Q: What surface of the target does the binder cover?

A: It covers a loop-rich patch of bacterial peptide deformylase, edged by strands and helices and mixing hydrophobic and charged side chains.

Q: The target sequence is MMEIITGADTKILRTVCQKVTSFDDELKNTAKEMVETMLGDQEGNVTGIGLAANQVGINKRIIIVTFNLESRKNQKIVTMVNPEIIETSQQTVSMEEGCLSLPETFGNVTRPKKVKAKWQNLEGNWCEKKLDGWDARVFLHELDHLNGKLFIDYLEKN

The starting minibinder is DELREFAVGSNFALASIYNRFRQRVGPGPPTPAQRAELRRALRAELAEMRREAAGFSPEEKRFVRRQLRKVVASGRAPRNEEILRVRAEFLQ

A model of the two together, with the target as the first chain:
Amino acid sequence: MMEIITGADTKILRTVCQKVTSFDDELKNTAKEMVETMLGDQEGNVTGIGLAANQVGINKRIIIVTFNLESRKNQKIVTMVNPEIIETSQQTVSMEEGCLSLPETFGNVTRPKKVKAKWQNLEGNWCEKKLDGWDARVFLHELDHLNGKLFIDYLEKN
Amino acid sequence: DELREFAVGSNFALASIYNRFRQRVGPGPPTPAQRAELRRALRAELAEMRREAAGFSPEEKRFVRRQLRKVVASGRAPRNEEILRVRAEFLQ
Repeated sequence: MMEIITGADTKILRTVCQKVTSFDDELKNTAKEMVETMLGDQEGNVTGIGLAANQVGINKRIIIVTFNLESRKNQKIVTMVNPEIIETSQQTVSMEEGCLSLPETFGNVTRPKKVKAKWQNLEGNWCEKKLDGWDARVFLHELDHLNGKLFIDYLEKN
Repeated sequence: DELREFAVGSNFALASIYNRFRQRVGPGPPTPAQRAELRRALRAELAEMRREAAGFSPEEKRFVRRQLRKVVASGRAPRNEEILRVRAEFLQ
């Protein structure tokens, strides 16, 4: 169980993370620990649906996303290495976001409604998928972490 | 865990109903008729949540209630008053 790093001005949360070049057992163990950390502790105090490696102090381009969030039975947790945007829709949507690194902070964020994403799996093979809805939202939120961006950067002032 | 998925899925199903409503209605306050439509959709989801939870033990229900209160990261059910009311009714 890793510790989730908090604070909007904490250096690692504002770091552009480094590309992963080695697809070895250390990477697989890191991804496993990130998933366990995202799912929360034994008391169920907080549970997440996405996590980026720099939120746990790791300067690598690794994110965990949960797909099919509306499903009560068929959610799918995916580890994405070196995730990238291929294209986004011009249409946008506003949704409320929160972040494990910014406890008790929430706000509406406007982002593209759809995104075509690519990433490497833990074996280093490229995967690609068109995302919409919550799938797109979680992906875009977590990818921003890898670029040192927090959702509060997108909130309207006032 | 099946109970965690239930709680997460329920939060995001309610959020999706609200988001689709917001997209149809647009900015600005909804009319009384539009609020009634939202309420009916959320209450239908509550009924489905209750049907799926009917077999849960008291311990399982307590776990689900805790998870519903604490789902965080990348989103959760909006703070819209109707959604909060539905969650409160399920938590009772």

How are its mutants judged?

A: Each is compared with the best design so far. All structures and binding outcomes are computational estimates, and none has been measured.

Q: Should I expect F12A/A73L to leave binding intact, or change it?

A: Change it, for the worse, in the prediction. F12, in the binder's first helix, rests against the target's I49, L69, E70 and W134, and alanine no longer reaches I49. The new leucine in the third helix meets target I49, W134 and their neighbours, but apparently doesn't make up for the lost ring.

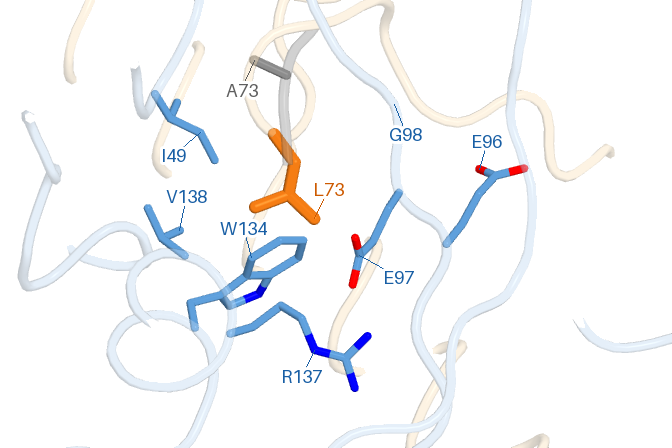
A73L near target I49, W134, R137 and V138, with the old side chain gray, the new one orange and target residues blue. Only one of the repeated predictions is pictured each time, with dashes for its possible hydrogen bonds; only those that persist from model to model count as bonds in the text.

Q: Any binding benefit from F12Y/V72T?

A: No predicted benefit, and no harm. Tyrosine keeps an aromatic ring against the same target residues as phenylalanine. Binder V72 only grazes target F106, so threonine has little to lose there.

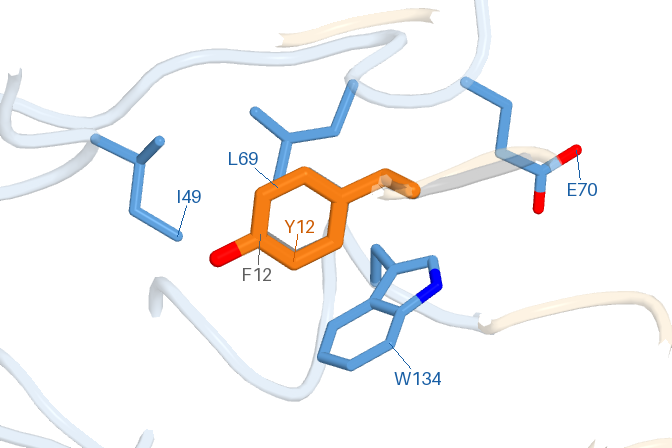
F12Y with target I49, L69, E70 and W134.

Q: Would E5A/G9K/S16Y/R76I bind better or worse than the best design so far?

A: Far worse, by prediction, with no reliable placement on the target. Binder S16 originally hydrogen-bonds to target E70 and W134, and binder G9 lies close to the target's L69–R72 stretch. Bulky replacements could crowd either spot, but no single substitution can be blamed.

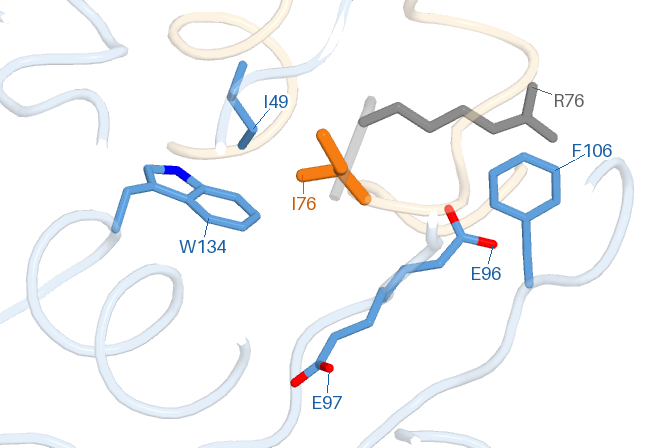
R76I, overlaid on the earlier pose, near target I49, E96, F106 and W134.

Q: Does E2L/E5R gain affinity?

A: No, predicted affinity is about unchanged. Binder position 2 hardly engages the target. Arginine at 5 keeps glutamate's packing and backbone hydrogen bond with target Q75, which suggests that charge matters little there.

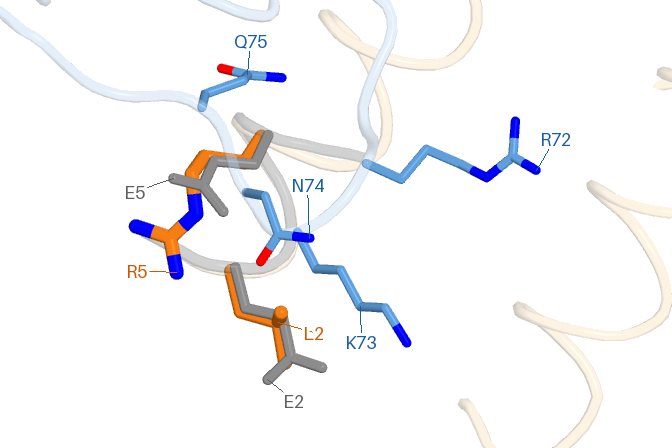
E5R and E2L near target R72, K73, N74 and Q75.

Q: Is F6L/V72M an upgrade or a downgrade?

A: A large predicted downgrade, with no trustworthy bound arrangement. Binder F6 lies against target R72, and an aromatic face suits arginine's flat, charged end in a way leucine cannot copy. The longer methionine may also contribute.

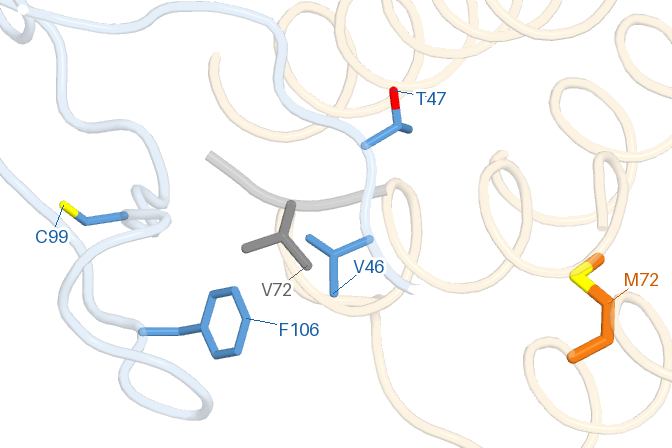
V72M, overlaid on the earlier pose, near target V46, T47, C99 and F106.

Q: Should I expect Q23F/M49L/E52F/K70F to change binding?

A: Yes, much for the worse in the model, which cannot settle on a complex. Phenylalanine cannot keep binder E52's salt bridge to target R72, a plausible cost. Binder Q23 and K70, which touch target V93 and N45 respectively, change too, so the cause stays open.

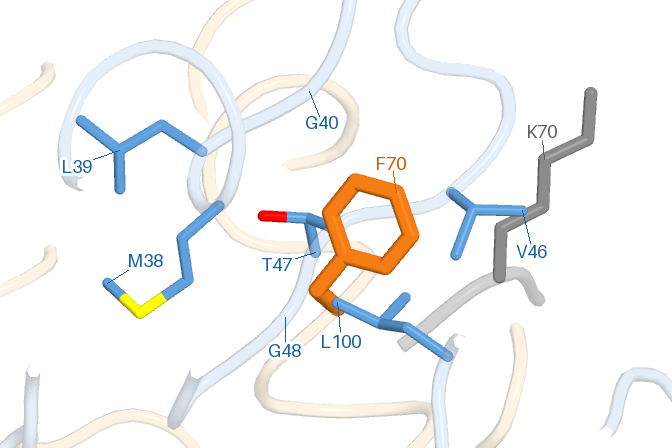
K70F, overlaid on the earlier pose, near target L39, G40, V46 and T47.

Q: Any benefit from K70Y/V72Q?

A: Neither benefit nor harm is predicted. Tyrosine leans on target N45 as lysine does, and glutamine only skims the nearby target loops. In this design, binder position 70 seems able to accept a ring.

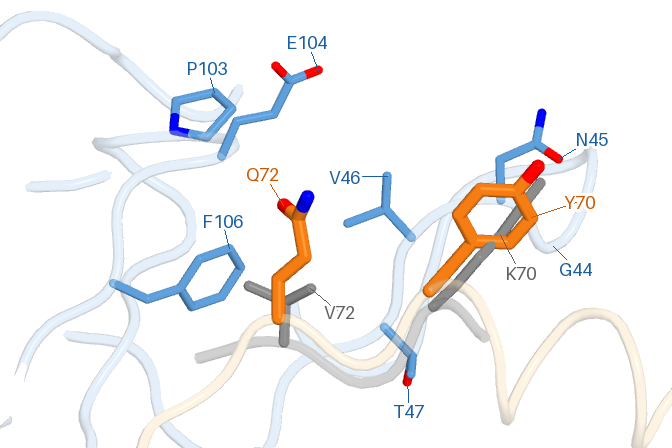
K70Y and V72Q near target N45, T47, P103 and F106.

Q: Would F6T/R76N bind better or worse?

A: Worse, as modelled. Asparagine in the binder's loop picks up target I49, but the small threonine scarcely reaches target R72. That again suggests the ring of F6 matters, though the substitutions aren't tested apart.

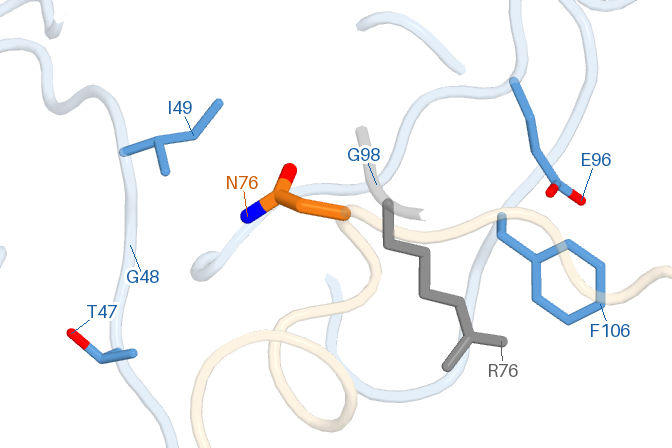
R76N near target G48, I49, E96 and G98.

Q: Is F63E/R87L a gain in affinity?

A: Yes, predicted affinity improves, and this becomes the best design so far. Neither position, in the binder's third and fourth helices, steadily touches the target before or after. Binder E5 gains packing on target K73, but the contacts don't really explain the improvement.

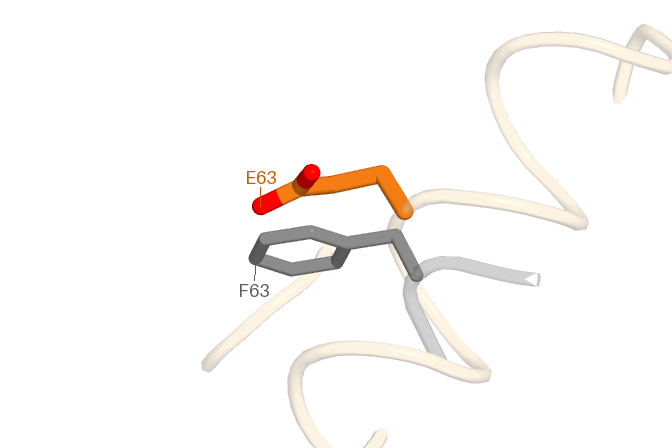
F63E, with no target residue close enough to be drawn.

Q: With those carried forward, is S10N/Q23S an upgrade or a downgrade?

A: Neither; a sideways move in the prediction. Asparagine hydrogen-bonds to target R72, which serine only brushes, while binder position 23 has no lasting contact either way. An added hydrogen bond need not help, perhaps because water can serve the arginine equally well.

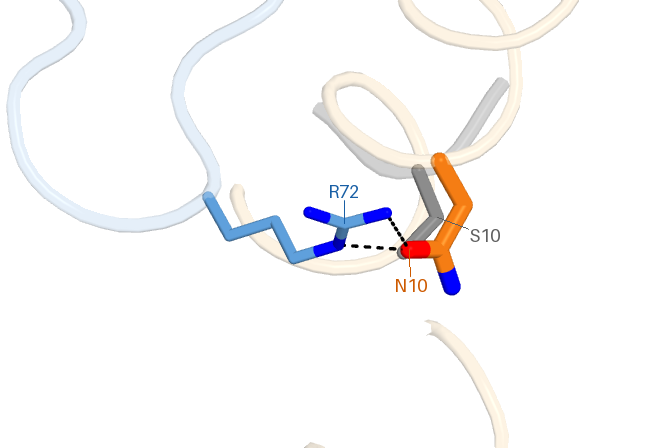
S10N beside target R72.

Q: Should I expect F6I/E48L/P78A/R79K to leave binding intact?

A: No, predicted binding is far worse, and the binder has no dependable position. The ring against target R72 is gone again. In the binder's loop, R79 originally packs on target F106 and hydrogen-bonds through its backbone to target E96. Replacing it and the rigid P78 could loosen that hold.

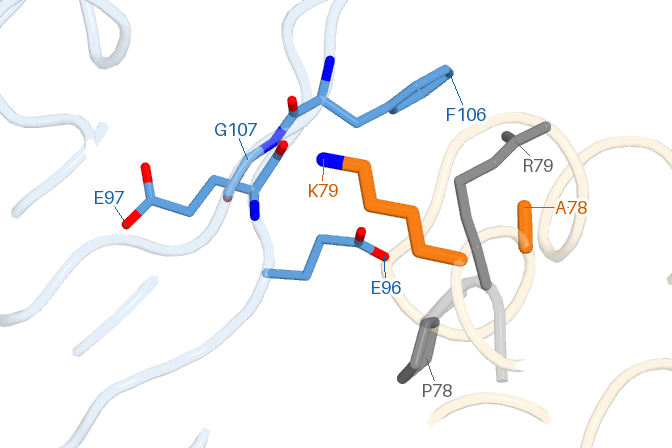
R79K and P78A, overlaid on the earlier pose, near target E96, E97 and F106.

Q: Any benefit from F12D/R20Q?

A: None. It's a large predicted liability, leaving no credible docked structure. Binder R20 has no steady partner, so suspicion falls on the aspartate. It would put a negative charge among the target's hydrophobic I49, L69 and W134, next to the acidic E70.

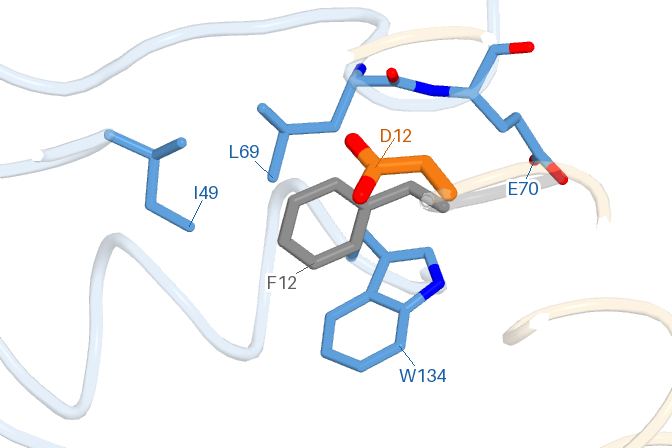
F12D, overlaid on the earlier pose, with target I49, L69, E70 and W134.

Q: Would V71A/A73K bind better or worse?

A: Worse, the model says. Binder V71 sits against target T47, and alanine loses that contact, while the new lysine merely grazes target V46. Binder R4 also loses its hydrogen bond to T47, so a looser grip on this target loop is a likely cause.

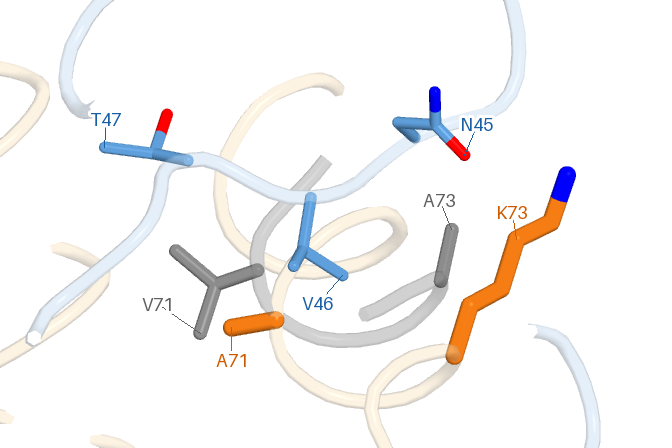
A73K and V71A near target N45, V46 and T47.

Q: Does D1S/E5P/S74G/R76Q gain affinity?

A: Yes, computed affinity improves, making this the best design so far. Binder R76 packs on target I49 and hydrogen-bonds to the backbone of target G98. Glutamine instead bonds to the target backbone at I49 and G50 and nestles against I49, C99 and L100. Its neutral amide can both donate and accept hydrogen bonds, which suits exposed backbone.

Glycine at binder position 74 may give the loop room, proline at 5 keeps the backbone bond to target Q75, and serine at 1 just brushes target D41. Binder K70 also gains a bond to the backbone of target G40. The credit belongs to the set.

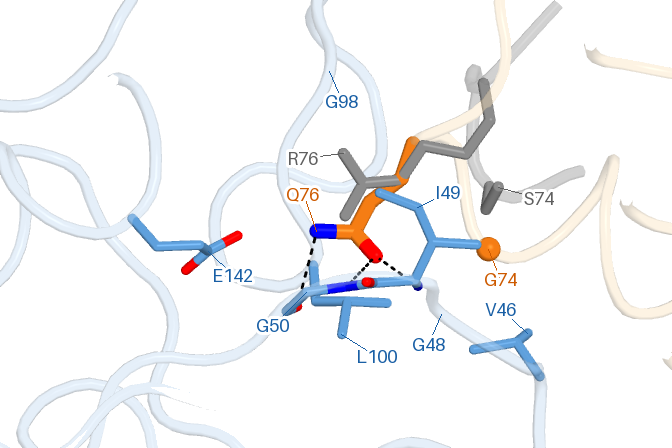
R76Q and S74G near target I49, G50, G98, L100 and E142.

Q: On that new background, is K70L/P78E an upgrade or a downgrade?

A: A large downgrade in the prediction. Binder K70 here hydrogen-bonds to the target backbone at G40, Q42 and N45, and leucine offers only packing. Binder P78 rests on target E96 and W134, whereas glutamate brings a like charge close to E96. Binder Q76 also slips off target C99 and L100. Tyrosine was tolerated at 70 earlier, but before this network formed.

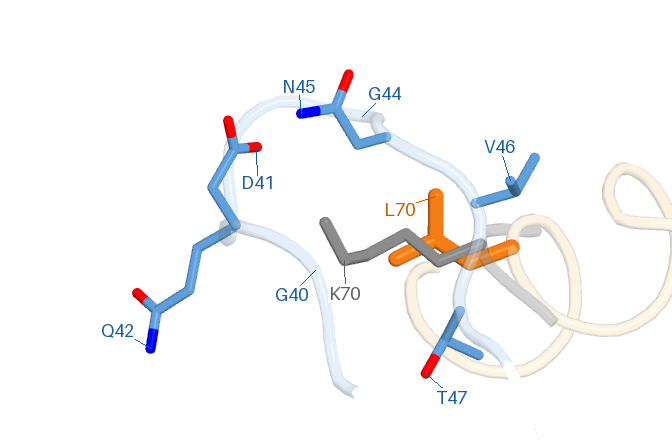
K70L near target G40, Q42, N45, V46 and T47.

Q: Should I expect F6W/F12L to change binding?

A: Yes, for the worse, as computed. Tryptophan preserves F6's contacts with target R72. Leucine at 12 keeps target L69 and W134 but, like alanine, loses I49, making it the likelier culprit.

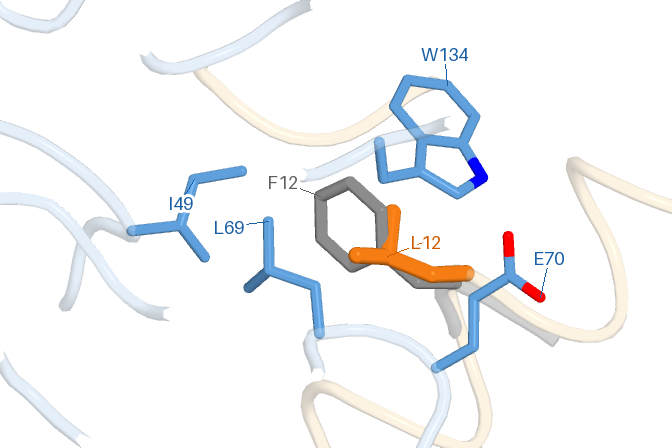
F12L with target I49, L69, E70 and W134.

Q: Which design comes out best overall?

A: The one carrying D1S/E5P/F63E/S74G/R76Q/R87L, predicted to bind far better than the start, with a confidently modelled interface. Its sequence is SELRPFAVGSNFALASIYNRFRQRVGPGPPTPAQRAELRRALRAELAEMRREAAGFSPEEKREVRRQLRKVVAGGQAPRNEEILRVLAEFLQ

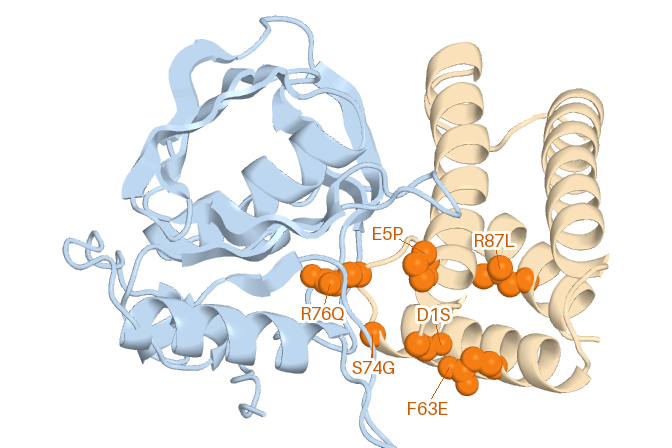
The final complex, with the target pale blue, the binder pale orange and side chains that differ from the start as orange spheres.

Q: What does this target want from a binder?

A: The predictions favor an aromatic ring, phenylalanine or tyrosine, at binder position 12, against target I49, L69 and W134, with a small hydrogen-bonding S16 nearby. Around target R72 they favor phenylalanine at 6 and the acidic E45 and E52. The target's L39–G50 loop is held by binder R4, K70, V71 and Q76, which pair hydrogen bonds, many to backbone, with close packing. Binder P78 and R79 cover target E96.

Since every mutant combines substitutions, the cautions are inferences. The models disfavor small, aliphatic or acidic residues at 12, losing the ring at 6, trimming V71, and trading K70's hydrogen bonds for plain packing while placing an acid beside target E96.